Designing a minibinder for an archaeal nucleotidyl transferase domain protein

A protein surface that mixes hydrophobic side chains, charged groups and exposed backbone poses a chemical problem: a binder must cover the nonpolar parts while compensating the polar ones for the water it displaces. One such surface, formed mostly by helices, lies on an archaeal polymerase nucleotidyl transferase domain-containing protein. All structures and binding outcomes described here were computed, and none came from an experiment.

The target sequence, which may be a single domain of the protein: MGIPSKEESVLELFFNEPTRHWHFHTIAESAGASDVAVDKWLKKNASGKLIKRIKPKGKMPYYIANWDNHQYHSAKRVFALNKLHESGLLGKLQSLDHAKAVVVFGSFARSDWHTGSDVDVFVLGDPGDLGSGTLWKGLGLGGKSREVSVHNYPTIGDARNIHSGLMKNVVKGFFVKGNIYDIAEVAA

The starting design, a 68-residue minibinder: MLEKLSKMNPKELRQFGRDQIKELDKIKNPRERLLAFQQMIQTTYEFEEAVDVLFEHFKEFAKAAKAQ

Co-folded model of the target and the binder:
Amino acid sequence: MGIPSKEESVLELFFNEPTRHWHFHTIAESAGASDVAVDKWLKKNASGKLIKRIKPKGKMPYYIANWDNHQYHSAKRVFALNKLHESGLLGKLQSLDHAKAVVVFGSFARSDWHTGSDVDVFVLGDPGDLGSGTLWKGLGLGGKSREVSVHNYPTIGDARNIHSGLMKNVVKGFFVKGNIYDIAEVAA
Amino acid sequence: MLEKLSKMNPKELRQFGRDQIKELDKIKNPRERLLAFQQMIQTTYEFEEAVDVLFEHFKEFAKAAKAQ
């Protein structure tokens, strides 16, 4: 688990606060990076269509997430998966030997998460020592914590009454343990 | 495919979902079909109208795969 690079430190600002109008000096301060480094990474990220530079008439330019572009969402999804791995949460979830299925779902498994978002985890079986409200270091901006929201169903019987909306989100999710056939057993 | 879907309106997205169900129905092995169904949902997850149509068939596909 390492300290984010300056490139990552700049980019994650736009993932965590996607609607914010970022001015150059605020980016440099927030990322803890020199002006030269920030300029380099802003140019790279804009060229890659991850962010946009907007120059309103008579105002200072600002940068904002390129929310309407698939490259932004793809990069954001890869970033979230890397944070699950680097923070040790993925390894913890894989270690749940008495869970039949474990799925990361919700906004963090997609690309619509932000600084206030939880990491939603579905557990069919024994969640071990993970409980709703667990704080997990390394998932938040600058290596801070995010809440892990655990949706636990100890047995298939407990899971049979899951609302279809929740089940849809689980099927869309990232399977850490188990597979779609374990979920099919619940739904049938 | 994603660029194409991003240009579709809700009616076109629902039709895309229905077209994918027809393709999934061509897969005769129920376990293979359920896997293909999941892959389609995960590929198109951003396009809720298409996902909604696909997901209407989840219980039927799941039941068929469980019976294997």

In the starting model, the binder's third helix lay against target residues including Val171, Lys172, Ile180 and Tyr181. The following loop reached the target's His70, Arg77 and Arg110, and the fourth helix covered its Met167, Lys168 and several alanines. Each variant was compared with its parent, the best design up to that point, and every mutation was in the binder.

The first variant changed glutamine 42 to glycine. From the third helix, the glutamine had hydrogen bonded to the backbone of target Val171 and Gly173 and rested against Lys172. The variant was predicted to bind worse, and no reliable bound arrangement emerged. Glycine has no side chain to make those bonds and also tends to loosen helices, so either effect may have contributed.

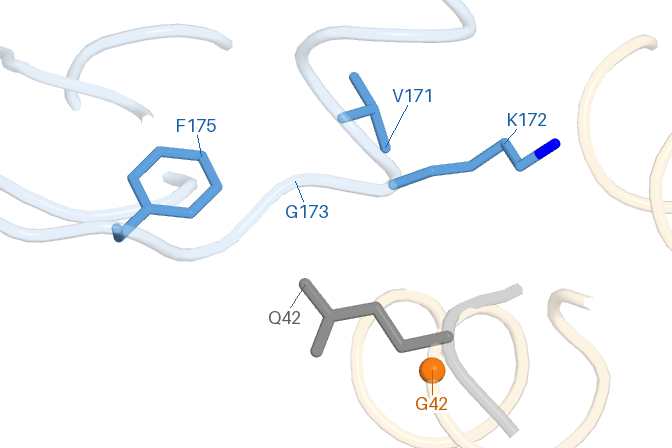
Glutamine 42 to glycine near target Val171, Lys172, Gly173 and Phe175, with the old side chain in gray, the new residue in orange and target residues in blue. Dashes in these pictures mark polar contacts in a single prediction; only those that persist from model to model count as bonds in the text.

Alanine 62 to isoleucine enlarged a fourth-helix residue that sat against target Ala184. This mutation was computed to be unfavorable. The binder could not be placed with confidence, but a plausible explanation is that the close approach left too little room for a branched side chain.

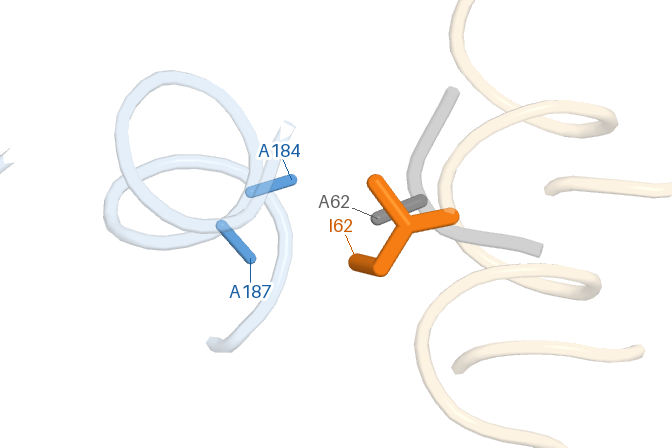
Alanine 62 to isoleucine, beside target Ala184 and Ala187.

In the binder's loop, glutamate 46 to glutamine neutralized a residue that had hydrogen bonded to target His70. Predicted binding was far better, and this variant became the parent. Gln46 hydrogen bonded to the target's His70 backbone and Ser74 while packing against His70 and His73. Nearby, binder Gln42 gained bonds to target Arg77 and the Lys172 backbone, and binder Tyr45 gained one to the target's His73 backbone. An amide can donate a hydrogen bond to a backbone carbonyl, which a charged carboxylate cannot, and this probably helped seat the whole loop.

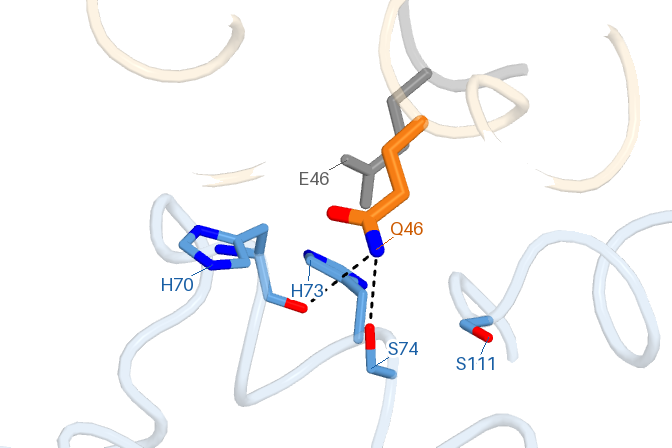
Glutamate 46 to glutamine, among target His70, His73, Ser74 and Ser111.

Glutamate 3 to lysine reversed the charge of a first-helix residue that leaned on target His70 in the new parent. The variant was predicted to bind worse. Lys3 only grazed the histidine, suggesting that a positive side chain suited this edge of the site less well.

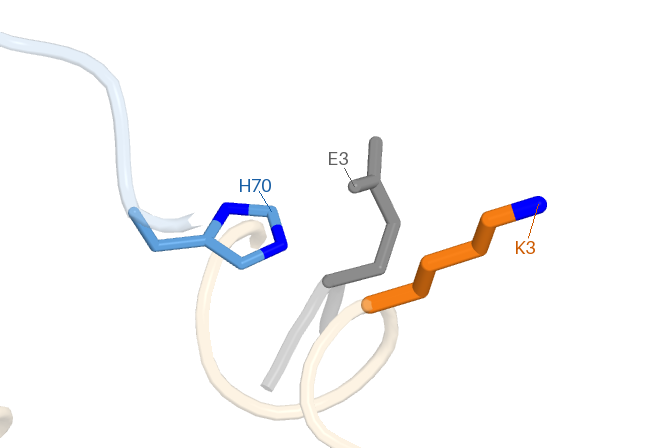
Glutamate 3 to lysine, next to target His70.

Glutamine 42 to arginine replaced the amide that now linked target Arg77 with the backbone of Val171, Lys172 and Gly173. The change was computed to be strongly unfavorable. Arg42 merely lay against target Lys172, and the binder's loop lost its bonds to the backbone of target His70 and His73. A longer, positive side chain was probably a poor match for a site flanked by arginine and lysine.

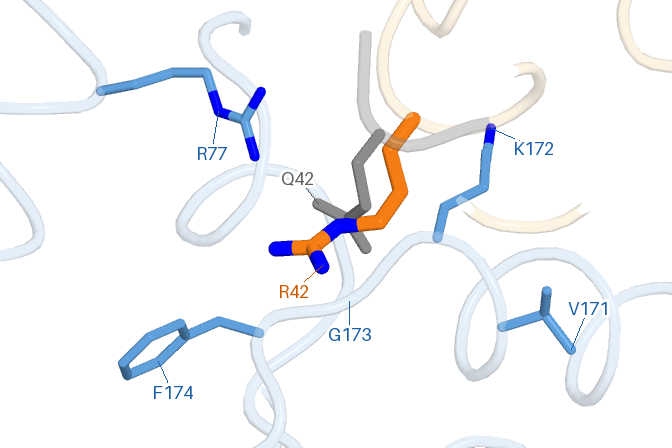
Glutamine 42 to arginine, with target Arg77 and Val171 through Phe174.

Another variant combined glutamine 38 to lysine with phenylalanine 55 to serine. The glutamine had touched target Ile180, while the phenylalanine had covered target Met167, Lys168 and Val171. The pair was predicted to bind far worse and gave no dependable model of the complex. Removing an aromatic ring from a hydrophobic patch could be costly, as could placing a charge beside it, but the effects were not separated.

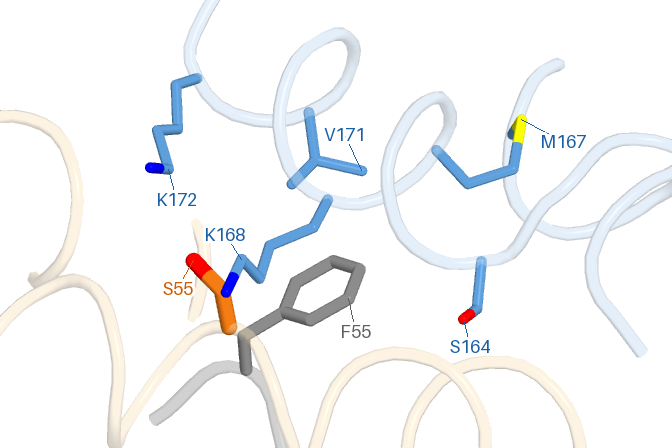
Phenylalanine 55 to serine, facing target Ser164, Met167, Lys168, Val171 and Lys172.

Glutamine 42 to tyrosine put a ring in place of the amide bonded to target Arg77 and the backbone from Val171 to Gly173. Predicted binding was far worse. Tyr42 packed against Arg77 and bonded to it through its own backbone, but the glutamine's bonds to the target backbone were gone, and binder Gln46 lost its hold on target His70 and Ser74. With glycine, arginine and tyrosine all unfavorable, this position appeared to need glutamine's particular reach and hydrogen bonding pattern.

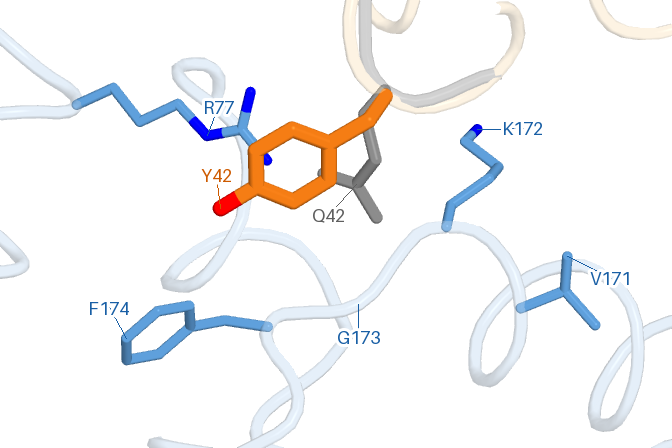
Glutamine 42 to tyrosine, with target Arg77 and Val171 through Phe174.

Glutamine 46 to glutamate was paired with lysine 63 to glutamate. The glutamine had engaged target His70, His73 and Ser74, whereas the lysine had scarcely reached target Ala188. Together the mutations were computed to be highly unfavorable. Glu63 settled against Ala188, but Glu46 only brushed target His73 and Ser111, and the bonds gained earlier by binder Gln42 and Tyr45 disappeared. Since the opposite mutation at position 46 had a large effect alone, the reversal probably explained much of the loss.

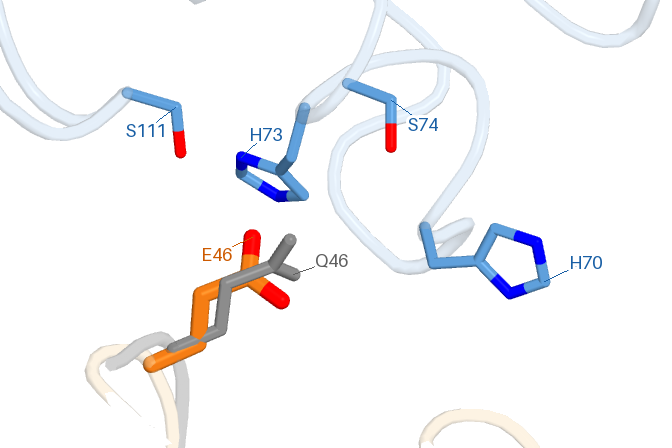
Glutamine 46 to glutamate, among target His70, His73, Ser74 and Ser111.

Leucine 2 to histidine altered a first-helix residue that rested on target His70. This variant was predicted to bind far worse. His2 made no lasting contact with the target, and the binder's loop lost hydrogen bonds to target Ser111 and the backbone of His70 and His73. The leucine may therefore have been a nonpolar brace for the neighboring polar network.

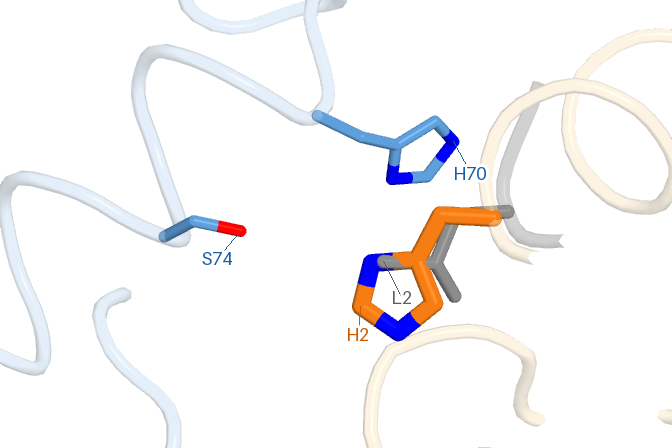
Leucine 2 to histidine, near target His70 and Ser74.

Glutamine 38 to glycine came together with alanine 50 to leucine. The glutamine had lain against target Ile180, and the alanine had no consistent target contact. The combination was computed to be unfavorable. Gly38 hardly reached Ile180, which binder Phe37 now contacted, while Leu50 stayed out of the interface and binder Tyr45 lost its bond to target His73. Lost packing or a more flexible helix could explain this, although an effect of the leucine on the binder's fold could not be excluded.

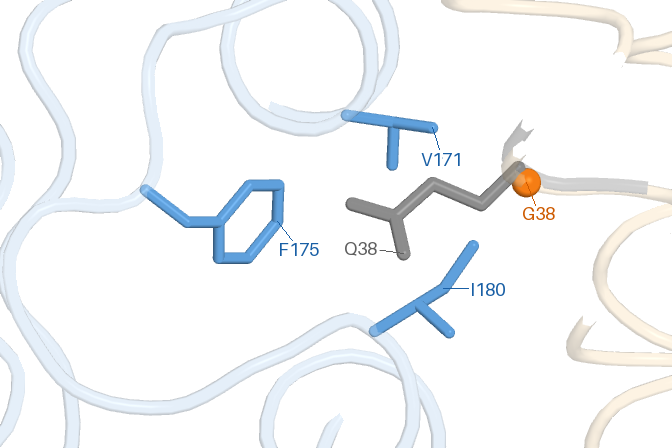
Glutamine 38 to glycine, opposite target Val171, Phe175 and Ile180.

Near the end of the fourth helix, lysine 66 to methionine changed a residue that touched target Ala188 and lay close to the positive Arg160. The variant was predicted to bind better and was carried forward as the parent. Met66 nestled against target Tyr181, Ala184, Glu185 and Ala188, and binder Phe55 gained contact with target Ser164. Methionine is long and flexible like lysine but uncharged, so it likely relieved repulsion while improving packing.

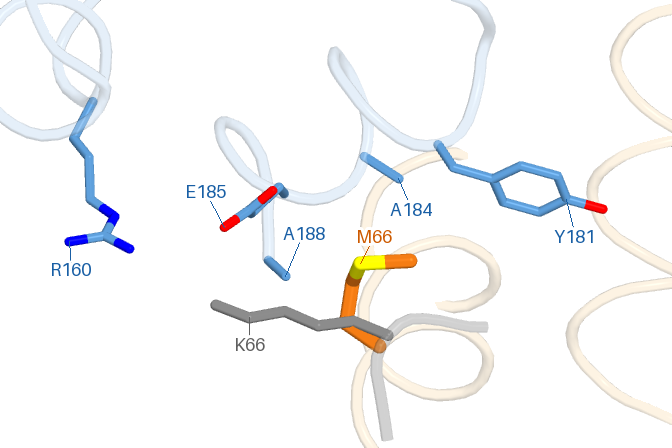
Lysine 66 to methionine, with target Arg160, Tyr181, Ala184, Glu185 and Ala188.

Arginine 31 to proline affected a residue early in the third helix that packed against target Tyr181 and bonded to it through the binder's backbone. Predicted binding was worse. Proline kept both interactions, and only the contact between binder Phe55 and target Ser164 was lost, so the contacts offered no clear explanation.

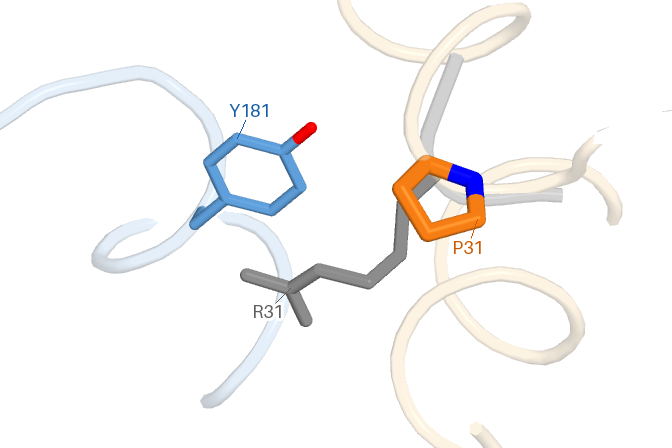
Arginine 31 to proline, beside target Tyr181.

Leucine 34 to alanine shortened a third-helix side chain that spanned target Ile180 and Tyr181. It was computed to be strongly unfavorable. Ala34 retained only Tyr181, binder Arg31 lost its bond to that tyrosine, and binder Gln46 and Phe55 also lost contacts. Binder Leu35 and Gln38 now met target Asn179, suggesting that the helix shifted without its hydrophobic anchor.

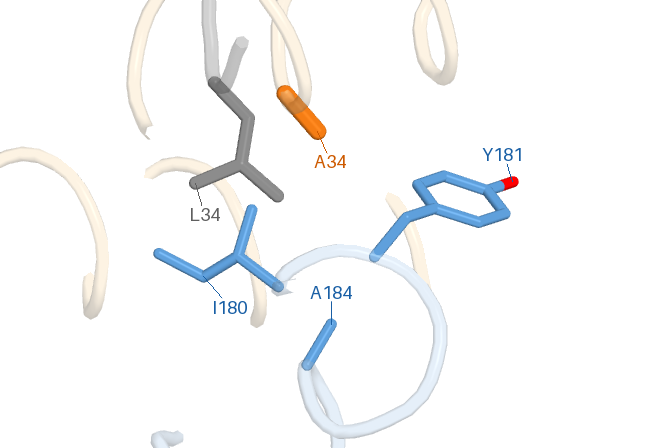
Leucine 34 to alanine, against target Ile180, Tyr181 and Ala184.

On the same helix, leucine 35 to alanine was combined with glutamine 38 to histidine. The leucine had only skimmed target Tyr181, and the glutamine had contacted target Ile180. This variant was predicted to bind better, and both mutations passed into the parent. Ala35 remained peripheral, while His38 hydrogen bonded to the target's Val171 backbone and packed against Val171, Phe175 and Ile180. A ring that can also donate a hydrogen bond plausibly suited this mixed surface, though neither mutation was tested alone.

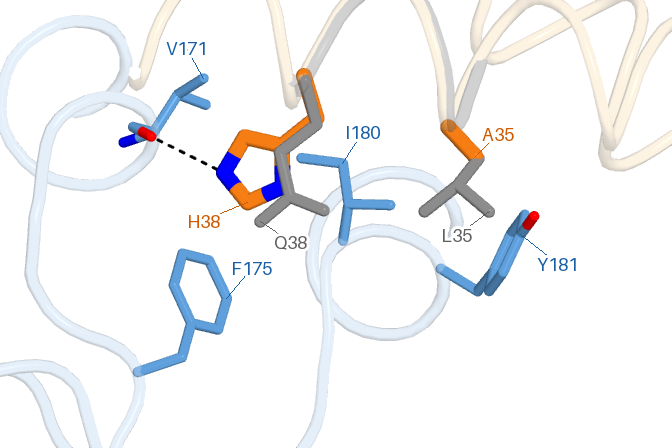
Glutamine 38 to histidine and leucine 35 to alanine, with target Val171, Phe175, Ile180 and Tyr181.

Aspartate 52 to tyrosine replaced a fourth-helix residue that formed a salt bridge with target Lys168. Predicted binding was about the same, and the parent was kept. Tyr52 made only glancing contact with the lysine, so the salt bridge may have contributed little, as is common for ion pairs exposed to water.

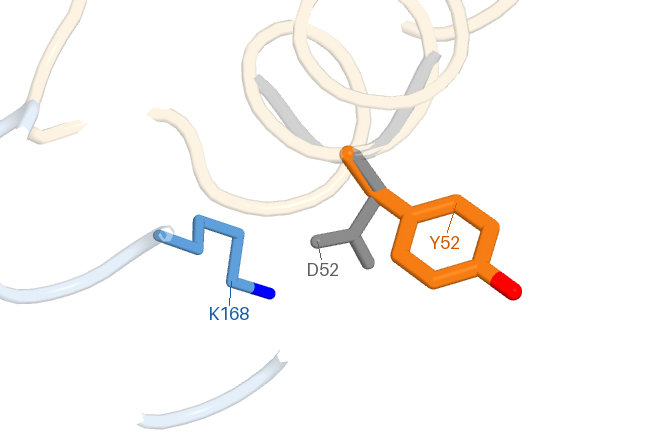
Aspartate 52 to tyrosine, next to target Lys168.

Serine 6 to glutamine and glutamate 32 to tyrosine changed residues that lightly touched target His70 and Tyr181, respectively. The pair was computed to be roughly neutral and was not carried forward. Gln6 gained a hydrogen bond to the target's His70 backbone, while Tyr32 stayed marginal. The new bond perhaps only repaid the cost of desolvating and ordering a flexible side chain.

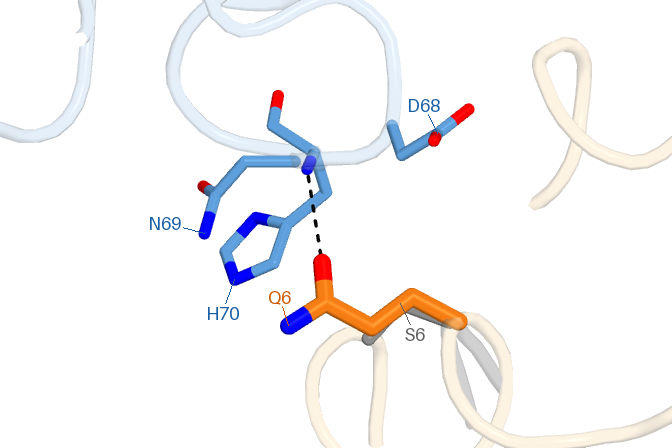
Serine 6 to glutamine, near target Asp68, Asn69 and His70.

The best design overall carried leucine 35 to alanine, glutamine 38 to histidine, glutamate 46 to glutamine and lysine 66 to methionine. It was predicted to bind far better than the starting design, with a confidently modelled interface.

Its sequence: MLEKLSKMNPKELRQFGRDQIKELDKIKNPRERLAAFHQMIQTTYQFEEAVDVLFEHFKEFAKAAMAQ

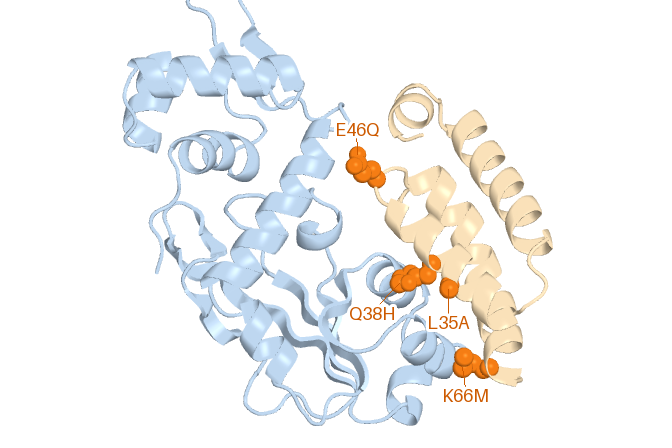
The whole final complex, with the target in pale blue, the binder in pale orange and side chains that differ from the start as orange spheres.

For this target, the predictions favored neutral amides at binder positions 42 and 46, where glutamines bonded to exposed target backbone, supported by binder Tyr45 and Leu2. They also favored substantial hydrophobic side chains at positions 34 and 66, with leucine over target Ile180 and Tyr181 and methionine beside target Ala184 and Ala188. Histidine at binder position 38 and phenylalanine at 55 suited the surface around target Val171, although that evidence came from paired mutations. Position 62 fared better with a small side chain. The changes to avoid, by these predictions, were a negative charge at binder position 46, lysine at 3 or 66, histidine at 2, proline at 31, a shorter side chain at 34, and loss of the glutamine at 42.